A tryptophan on a loop of the target, a CopG family transcriptional regulator from Alphaproteobacteria, dominates the site where an 80-residue helical minibinder is modelled to sit. Nothing here was measured: the structures and the effects on binding all come from computation.

The target sequence: MSRRPFAFALAGGFLALSSVAWAAEDNTITVYKSPWCGCCELWTEAVEAAGYKVAVHDMEDLSSIKAQAGIPDDMQACHTAVTGGDRKYIIEGHVPLEAVEKMLSERPDIRGIAVPGMPQGSLGMGDDPTAQYTVYTLGQNPADPPVPYLETGQ

The starting binder: PFEDLTVEELLNDDVVERAIAEAEASMESMVEAYLAFKRLQAEVMSYPPEEKKRFRKNFVRFQRAMMRKHGGPFNALAAQ

Predicted starting complex, target first:
Amino acid sequence: MSRRPFAFALAGGFLALSSVAWAAEDNTITVYKSPWCGCCELWTEAVEAAGYKVAVHDMEDLSSIKAQAGIPDDMQACHTAVTGGDRKYIIEGHVPLEAVEKMLSERPDIRGIAVPGMPQGSLGMGDDPTAQYTVYTLGQNPADPPVPYLETGQ
Amino acid sequence: PFEDLTVEELLNDDVVERAIAEAEASMESMVEAYLAFKRLQAEVMSYPPEEKKRFRKNFVRFQRAMMRKHGGPFNALAAQ
């Protein structure tokens, strides 16, 4: 029976590299919201509870962030979020987790998704699974009208 | 009653707890309390930072309690 070779003096260095590589994984969602907004806080908490790393930026006025994100006037809501990673997506308003996860899985050629306003029953606005509202796409071309992406409460 | 509330009163935790309890018990009190917080929010913007922060925390605490207790009717009010 052969002697055991010493081929694993690398374990310590390999472990350190694994830790650094794993910590670089980007599942961050950055949330821009008013510090006065209770429903925005509930949406943020629900996203964090779903396993996303959340970075919060409280701002008294979101108009410049929404302009920079190219949010059409008829698509604006109380908060704006941006996904991390190489392909960034905008999440405008009380978008349900189902829609966020669908977008991140499919990686469509859009700027992001939006739920305009604060529909009753949406995520952070009562969390009613029977509530009916529409999640819209924000197209790469700002001149294109928003397109339904997901209909809730079906 | 809620019409006469002041910022100083809503900086007091006991006053806020009573306002929450009244607003939980009655839809009318919920509406009146929310509108009082909204009115006083405009006033508190000129206050020192620590008082503004304390008022803000109390308003967010009120909003969360109303969402938990009233749900849809409060969410419709807050969406305006």

That tryptophan is the target's Trp36, and the binder's third and fourth helices surround it. The fourth continues across a target helix bearing Gly38, Cys39, Glu41, Leu42 and Glu45, while the fifth reaches the target's loop residues Met118 and Met125. Every edit is made in the binder, on the best design so far. We call that the current lead, and at first it is the starting binder.

Could R56M+Q63K+M67D+A76Y weaken the interaction with the target? Binder Arg56 rests on target Pro35 and Trp36, and binder Gln63 hydrogen-bonds to the target backbone at Trp36 and Gly38. The binder's Met67 covers target Gly38, Cys39 and Leu42, while its Ala76 grazes target Gln120.

Result: Yes, it likely weakens it greatly, and no reliable bound arrangement emerges. Placing charges at a backbone contact and a nonpolar patch may be costly, but no single edit can be blamed.

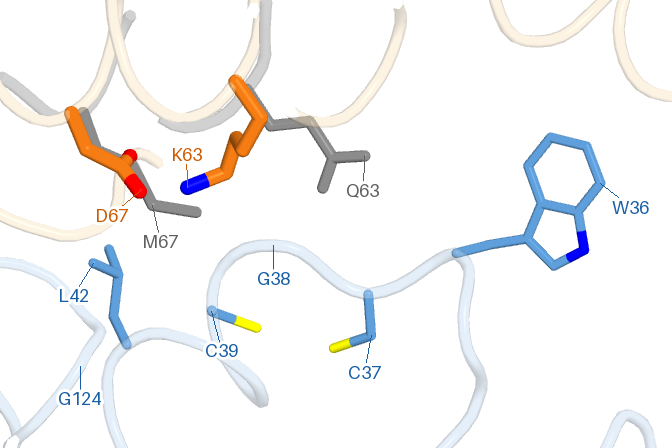
Q63K and M67D laid onto the earlier pose near target Trp36, Gly38, Cys39 and Leu42, with old side chains gray, new ones orange and target residues blue. In every panel, a dashed line is a polar contact in that particular model; the text counts only contacts that most of the models share.

Should R56Y go into the affinity-maturation round? It puts an aromatic ring where the fourth helix's arginine lies against target Pro35 and Trp36.

Result: No; it seems to undermine predicted binding severely. The tyrosine touches the same residues, but binder Val44, Met45 and Lys52 leave target Trp36, the latter two meeting target Glu60 instead. A rigid ring may prevent the pocket from closing around the tryptophan.

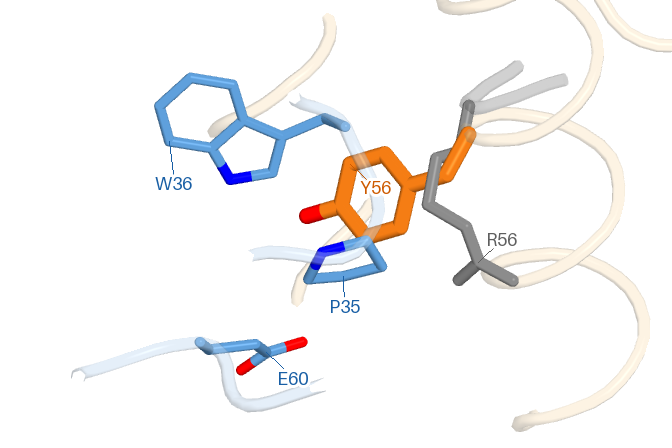
R56Y beside target Pro35, Trp36 and Glu60.

Is complex formation favoured or disfavoured by N75F? Asn75, on the binder's fifth helix, touches target Met125 and hydrogen-bonds to its backbone.

Result: Neither; formation is predicted to be about the same, and the edit is not kept. Phenylalanine gives up the hydrogen bond but lies across target Met125 and Gly126, which may compensate.

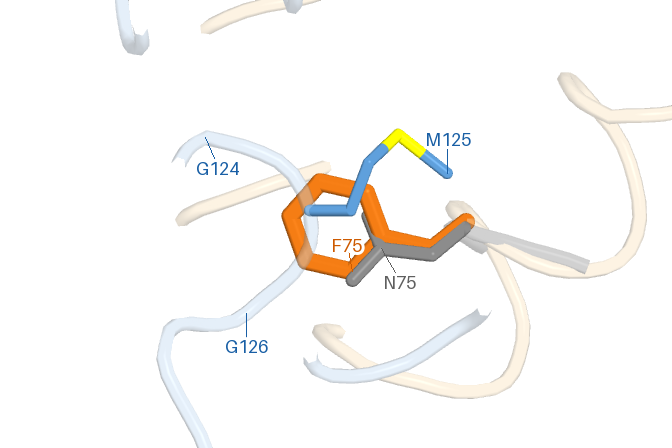
N75F with target Gly124, Met125 and Gly126.

Is the Q41I variant an improvement over the current lead? Gln41, on the binder's third helix, flanks target Trp36.

Result: No, it is a predicted step backward. Isoleucine still meets the tryptophan, but binder Lys52 and Val60 lose it, and binder Arg64 loses its salt bridge to target Glu41. New contacts with target Gly38 and Gln120 apparently do not make up for this. The branched side chain may shift how the binder sits.

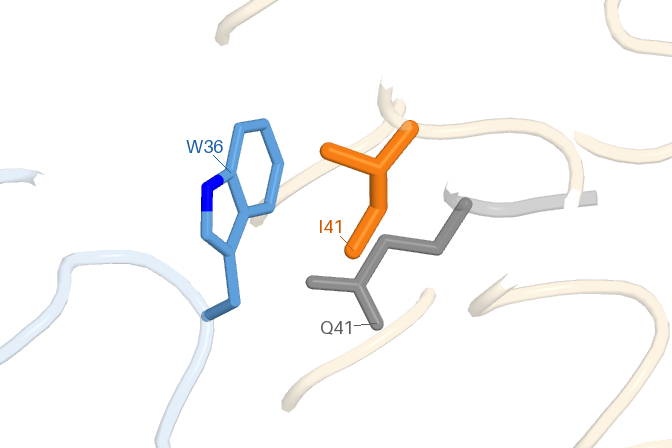
Q41I next to target Trp36.

What would you predict for complex formation after N75I? This again replaces the asparagine that bonds to the backbone of target Met125.

Result: Complex formation is predicted to be disfavoured. Isoleucine touches target Gln120 and Met125 without the hydrogen bond, while binder Val44 leaves target Trp36 and binder Ala79 leaves target Met118. Since phenylalanine lost the same bond harmlessly, side-chain shape probably makes the difference.

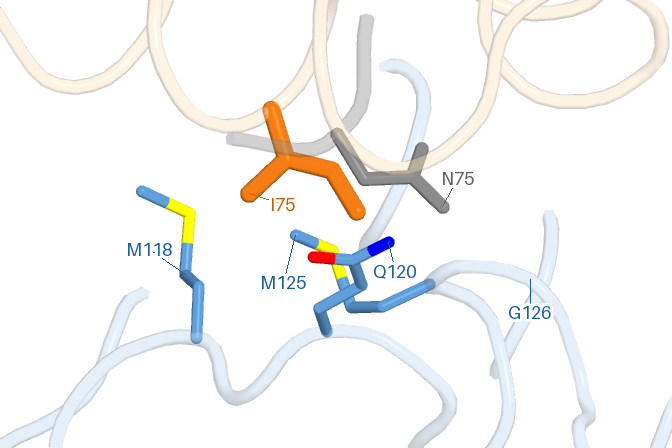
N75I among target Met118, Gln120, Met125 and Gly126.

Does binding rise after F55D? Phe55, on the binder's fourth helix, lines the pocket for target Trp36.

Result: No, predicted binding falls steeply, and the binder cannot be placed with confidence. A carboxylate is costly to remove from water and probably makes a poor substitute for an aromatic wall beside the indole ring.

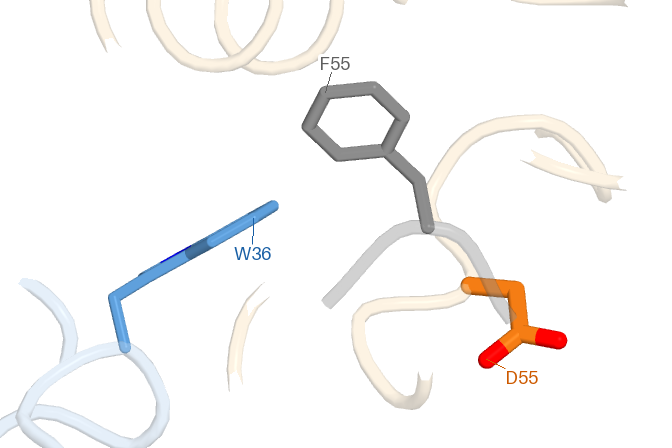
F55D laid onto the earlier pose beside target Trp36.

Could F55V+R56F+N75S+A78S weaken the interaction? Binder Phe55 and Arg56 both contact target Trp36, with the arginine also on target Pro35. Binder Asn75 bonds to target Met125, and binder Ala78 skims target Met118.

Result: Yes, the predicted loss is large, with no dependable model of the complex. The ring at position 56 recalls the unfavourable tyrosine, and valine may leave a gap in the pocket, though these effects cannot be separated.

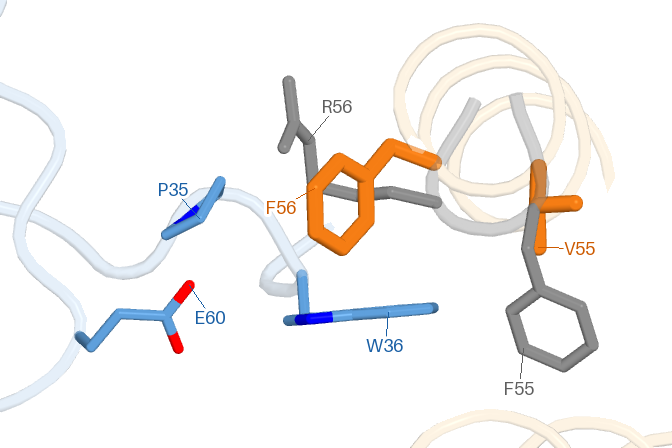
R56F and F55V with target Pro35, Trp36 and Glu60.

Should Q41L go into the affinity-maturation round? It swaps the glutamine amide beside target Trp36 for a hydrocarbon of similar size.

Result: No; it is predicted to undermine binding badly, leaving no trustworthy pose. Taken with isoleucine, this suggests that a neighbour of tryptophan does not necessarily benefit from being more hydrophobic.

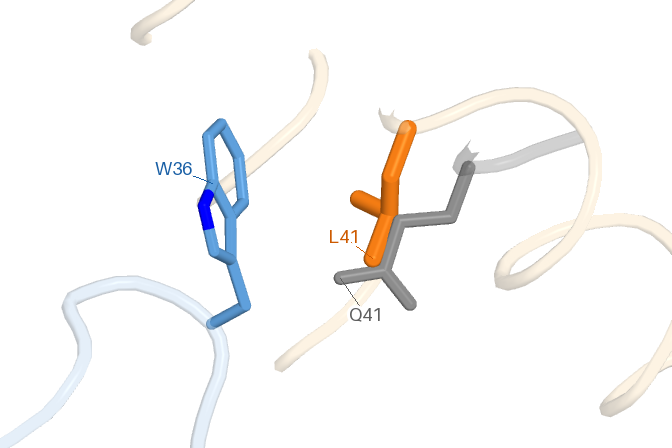
Q41L alongside target Trp36.

Is complex formation favoured or disfavoured by R64K? Arg64, on the binder's fourth helix, forms salt bridges with target Glu41 and Glu45.

Result: Favoured, by prediction, and this variant becomes the current lead. Lysine keeps the salt bridges and also lies against target Gly38 and Leu42. Binder Met67 trades target Cys39 for Met125, and binder Ala79 loses target Met118. The slimmer lysine may fit closer to the target helix while supplying the same charge.

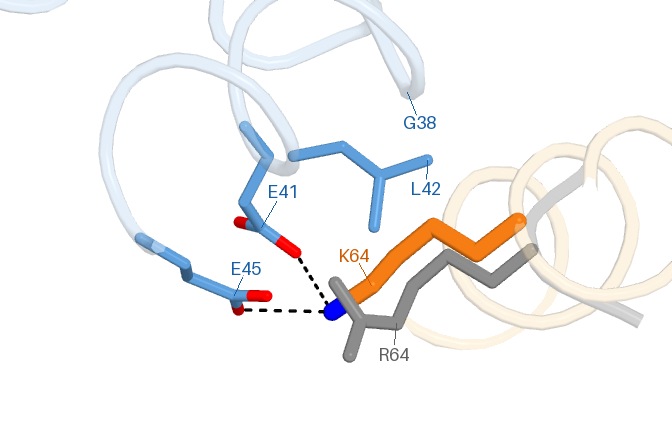
R64K facing target Gly38, Glu41, Leu42 and Glu45.

Is T6S+A19L+V31T+K64R an improvement over the current lead? Binder Thr6 in a loop, Ala19 in the second helix and Val31 in the third make no lasting contact with the target. Binder Lys64 has the contacts just described.

Result: No, it is modelled as a step backward. Arginine retains the salt bridges and target Leu42 but loses target Gly38. The reversal at position 64 is a plausible cause, although the other edits could affect the fold.

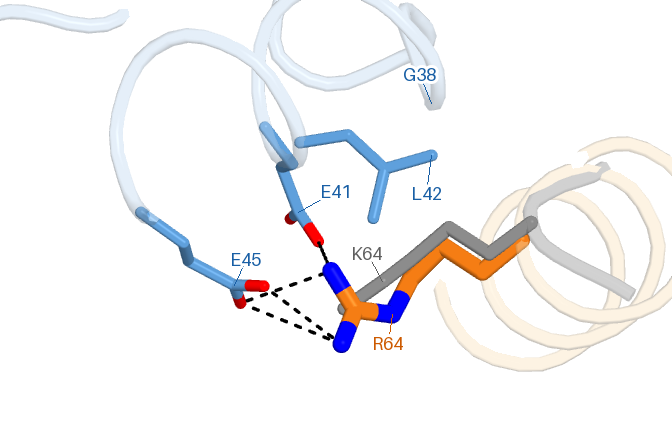
K64R with target Gly38, Glu41, Leu42 and Glu45.

How would Q41S+K52L+F59L+N75M affect complex formation? Binder Gln41, Lys52 and Phe59 all border target Trp36, and binder Asn75 touches target Met125.

Result: It is predicted to be strongly disfavoured. The leucines still meet the tryptophan and methionine spans target Met118 and Met125, but serine scarcely reaches target Trp36. Smaller side chains may loosen the pocket, though no edit is tested alone.

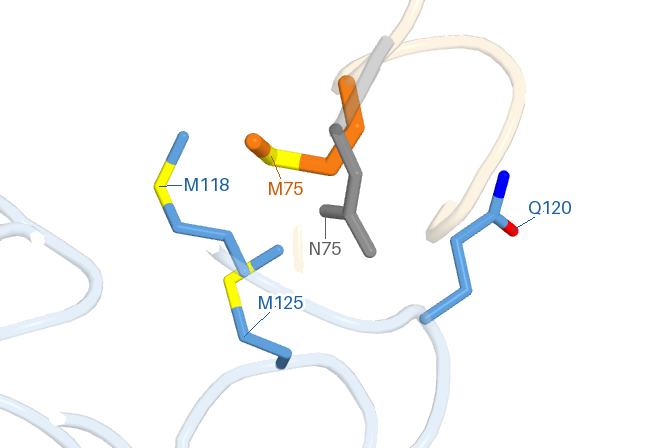
N75M near target Met118, Gln120 and Met125.

Does binding rise after R56A? The long, charged side chain against target Pro35 and Trp36 shrinks to a methyl group.

Result: Yes, predicted binding rises, and the current lead now carries R56A+R64K. Alanine still touches both residues. Binder Val60 gains target Gly38 and Glu41, although binder Phe59 loses target Trp36 and binder Lys64 loses target Gly38. Considering the tyrosine result, a small residue here probably lets the helix settle more comfortably against the loop.

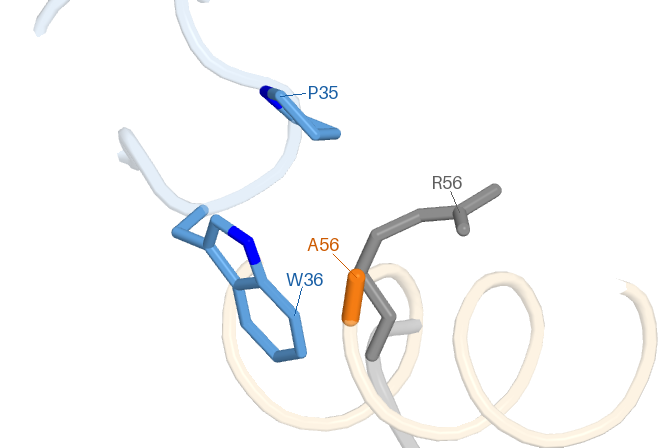
R56A against target Pro35 and Trp36.

Could K64R alone weaken the interaction? In the current lead, the lysine lies along target Glu41 and Leu42 and pairs its charge with target Glu41 and Glu45.

Result: Yes, it likely weakens it. In the model, arginine keeps the salt bridges and target Leu42 but no longer lies along Glu41. With the charge unchanged, the preference for lysine seems a matter of fit.

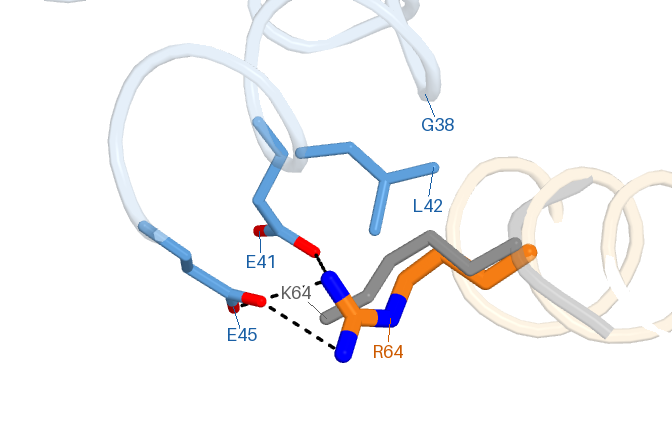
K64R opposite target Gly38, Glu41, Leu42 and Glu45.

Should Q63Y go into the affinity-maturation round? Binder Gln63 sits on target Gly38 and hydrogen-bonds to the backbone there and at Trp36.

Result: No; it seems to undermine computed binding heavily. The binder adopts a different pose, with tyrosine touching target Leu42 and Gly126 and bonding to the target backbone at Gly126 and Asp127. The glutamine amide probably fixes the original alignment in a way the bulky phenol cannot.

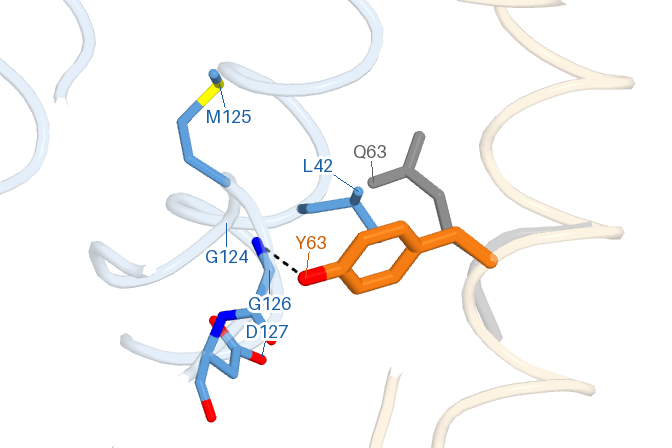
Q63Y, with the old binder laid onto the new pose, near target Leu42, Gly126 and Asp127.

Is complex formation favoured or disfavoured by Q41M+M67L+K69R+N75Q? Binder Gln41 meets target Trp36, binder Met67 meets target Leu42, and binder Lys69 has no consistent partner on the target. Binder Asn75 now bonds to target Gln120 and touches Met125.

Result: Disfavoured, in the prediction. Methionine keeps the tryptophan contact, leucine covers target Cys39 and Leu42, and glutamine touches target Gln120 and bonds to the Met125 backbone. These contacts do not explain the decline.

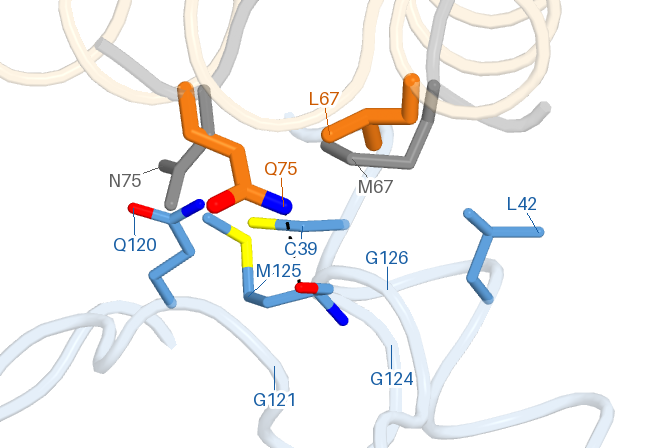
N75Q and M67L with target Cys39, Leu42, Gln120 and Met125.

Is K52I+M67L+A78M+A79Q an improvement over the current lead? Binder Lys52 contacts target Trp36 and binder Met67 contacts target Leu42. On the binder's fifth helix, Ala78 has no regular target contact and Ala79 just brushes target Met118.

Result: Yes, a predicted improvement, and all four edits join the current lead. Isoleucine stays on the tryptophan, leucine spans target Cys39, Leu42 and Met125, and methionine grazes Met125. Glutamine rests on target Met118 and bonds to its backbone. Binder Phe59 regains the tryptophan as binder Val44 loses it. Better nonpolar coverage and the added hydrogen bond may both help, but credit belongs to the set; M67L was also in the previous variant.

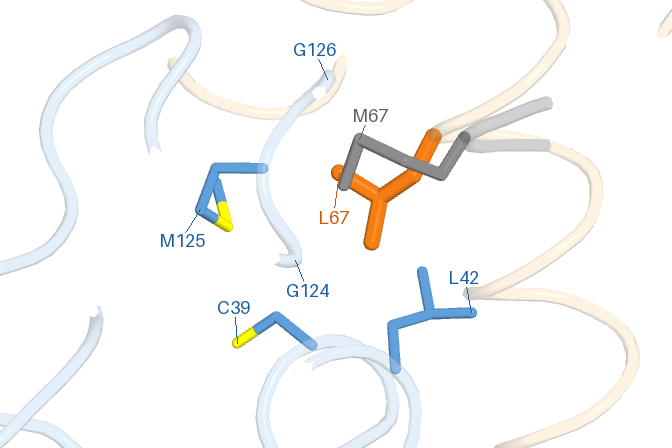
M67L amid target Cys39, Leu42 and Met125.

What outcome would you expect from Q41I+A56S+V60R+L67Y? Binder Gln41, Ala56 and Val60 touch target Trp36, the valine also reaching target Gly38 and Glu41. Binder Leu67 covers target Cys39, Leu42 and Met125.

Result: Complex formation is predicted to be heavily disfavoured. Isoleucine, serine and tyrosine keep their predecessors' partners. Arginine gains a salt bridge to target Glu41 and a bond to the Pro35 backbone, but leaves the tryptophan and approaches the positive target Lys33. Repulsion and crowding may contribute, and Q41I was already unfavourable alone.

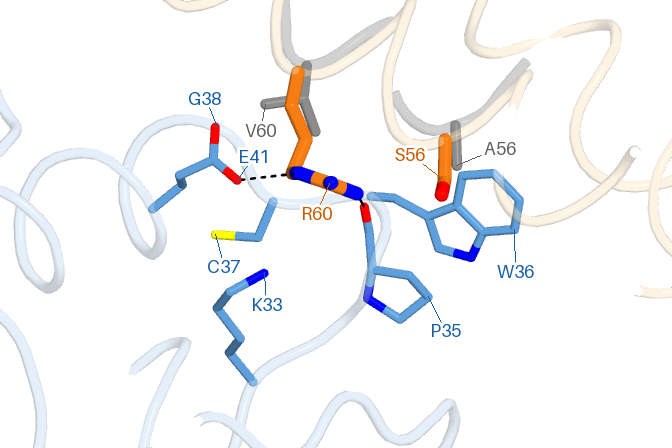
V60R and A56S around target Lys33, Pro35, Trp36 and Glu41.

Does binding rise after V60E? Glutamate replaces the fourth-helix valine that sits against target Trp36, Gly38 and Glu41.

Result: No, it is expected to fall sharply, and no convincing complex is found. The likely problem is a negative charge forced into a snug site beside the target's own glutamate.

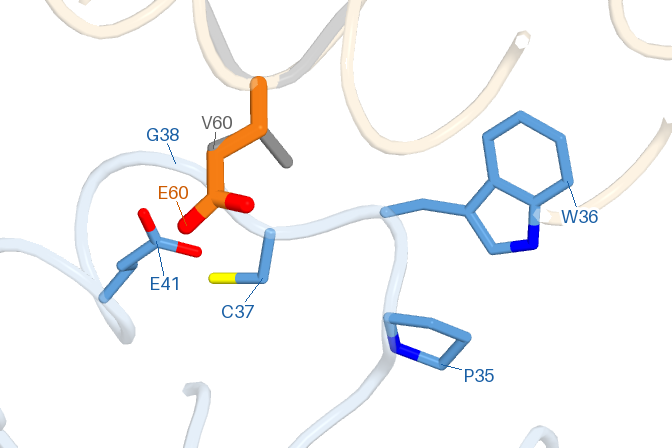
V60E laid onto the earlier pose near target Trp36, Gly38 and Glu41.

Could Q41H weaken the interaction? An imidazole ring takes the place of the amide flanking target Trp36.

Result: Unlikely; predicted binding stays similar, and the current lead is unchanged. Histidine keeps the tryptophan contact, binder Val44 regains it, and binder Met78 settles onto target Met125. Histidine shares glutamine's flat, polar end, which may be what isoleucine and leucine lack.

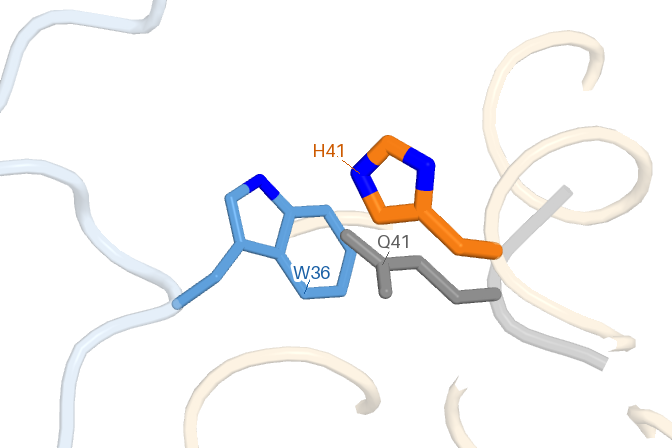
Q41H adjoining target Trp36.

The best design overall carries K52I+R56A+R64K+M67L+A78M+A79Q. It is predicted to bind far better than the start, and its interface is modelled with confidence.

Its sequence: PFEDLTVEELLNDDVVERAIAEAEASMESMVEAYLAFKRLQAEVMSYPPEEIKRFAKNFVRFQKAMLRKHGGPFNALMQQ

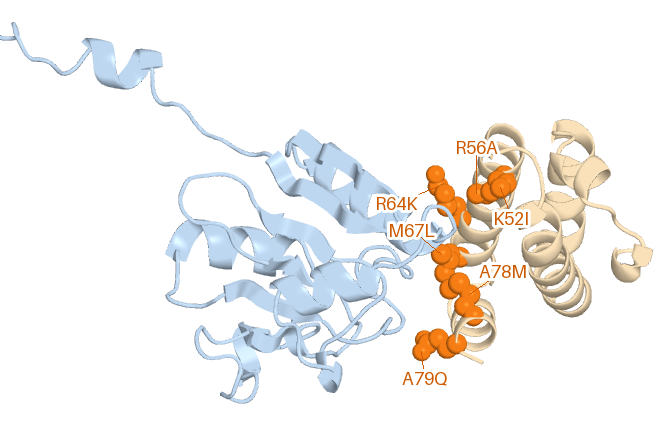
The whole final complex, with the target pale blue, the binder pale orange and side chains that differ from the start as orange spheres.

What, then, does this target want from a binder? The predictions favour a close-fitting pocket around its Trp36, lined by the binder's nonpolar Met45, Ile52, Phe55, Phe59 and Val60. Binder position 56 does best with a small alanine, and position 41 with glutamine or histidine. Beside the pocket, they favour binder Gln63 for its bonds to the target backbone, and lysine over arginine at binder position 64, facing target Glu41 and Glu45.

Farther along, the favoured design places Leu67 over target Cys39, Leu42 and Met125, and offers the amides of binder Asn75 and Gln79 to the target loop around Met118 and Gln120. The evidence is softer here: binder Leu67 and Gln79, like Ile52, arrived in a group, and position 75 tolerates phenylalanine, though not isoleucine.

In the binder, the predictions argue against acids at positions 55 and 60, tyrosine at 56 or 63, and branched hydrocarbons at 41. New contacts elsewhere seldom appear to repay a disturbed fit around the tryptophan.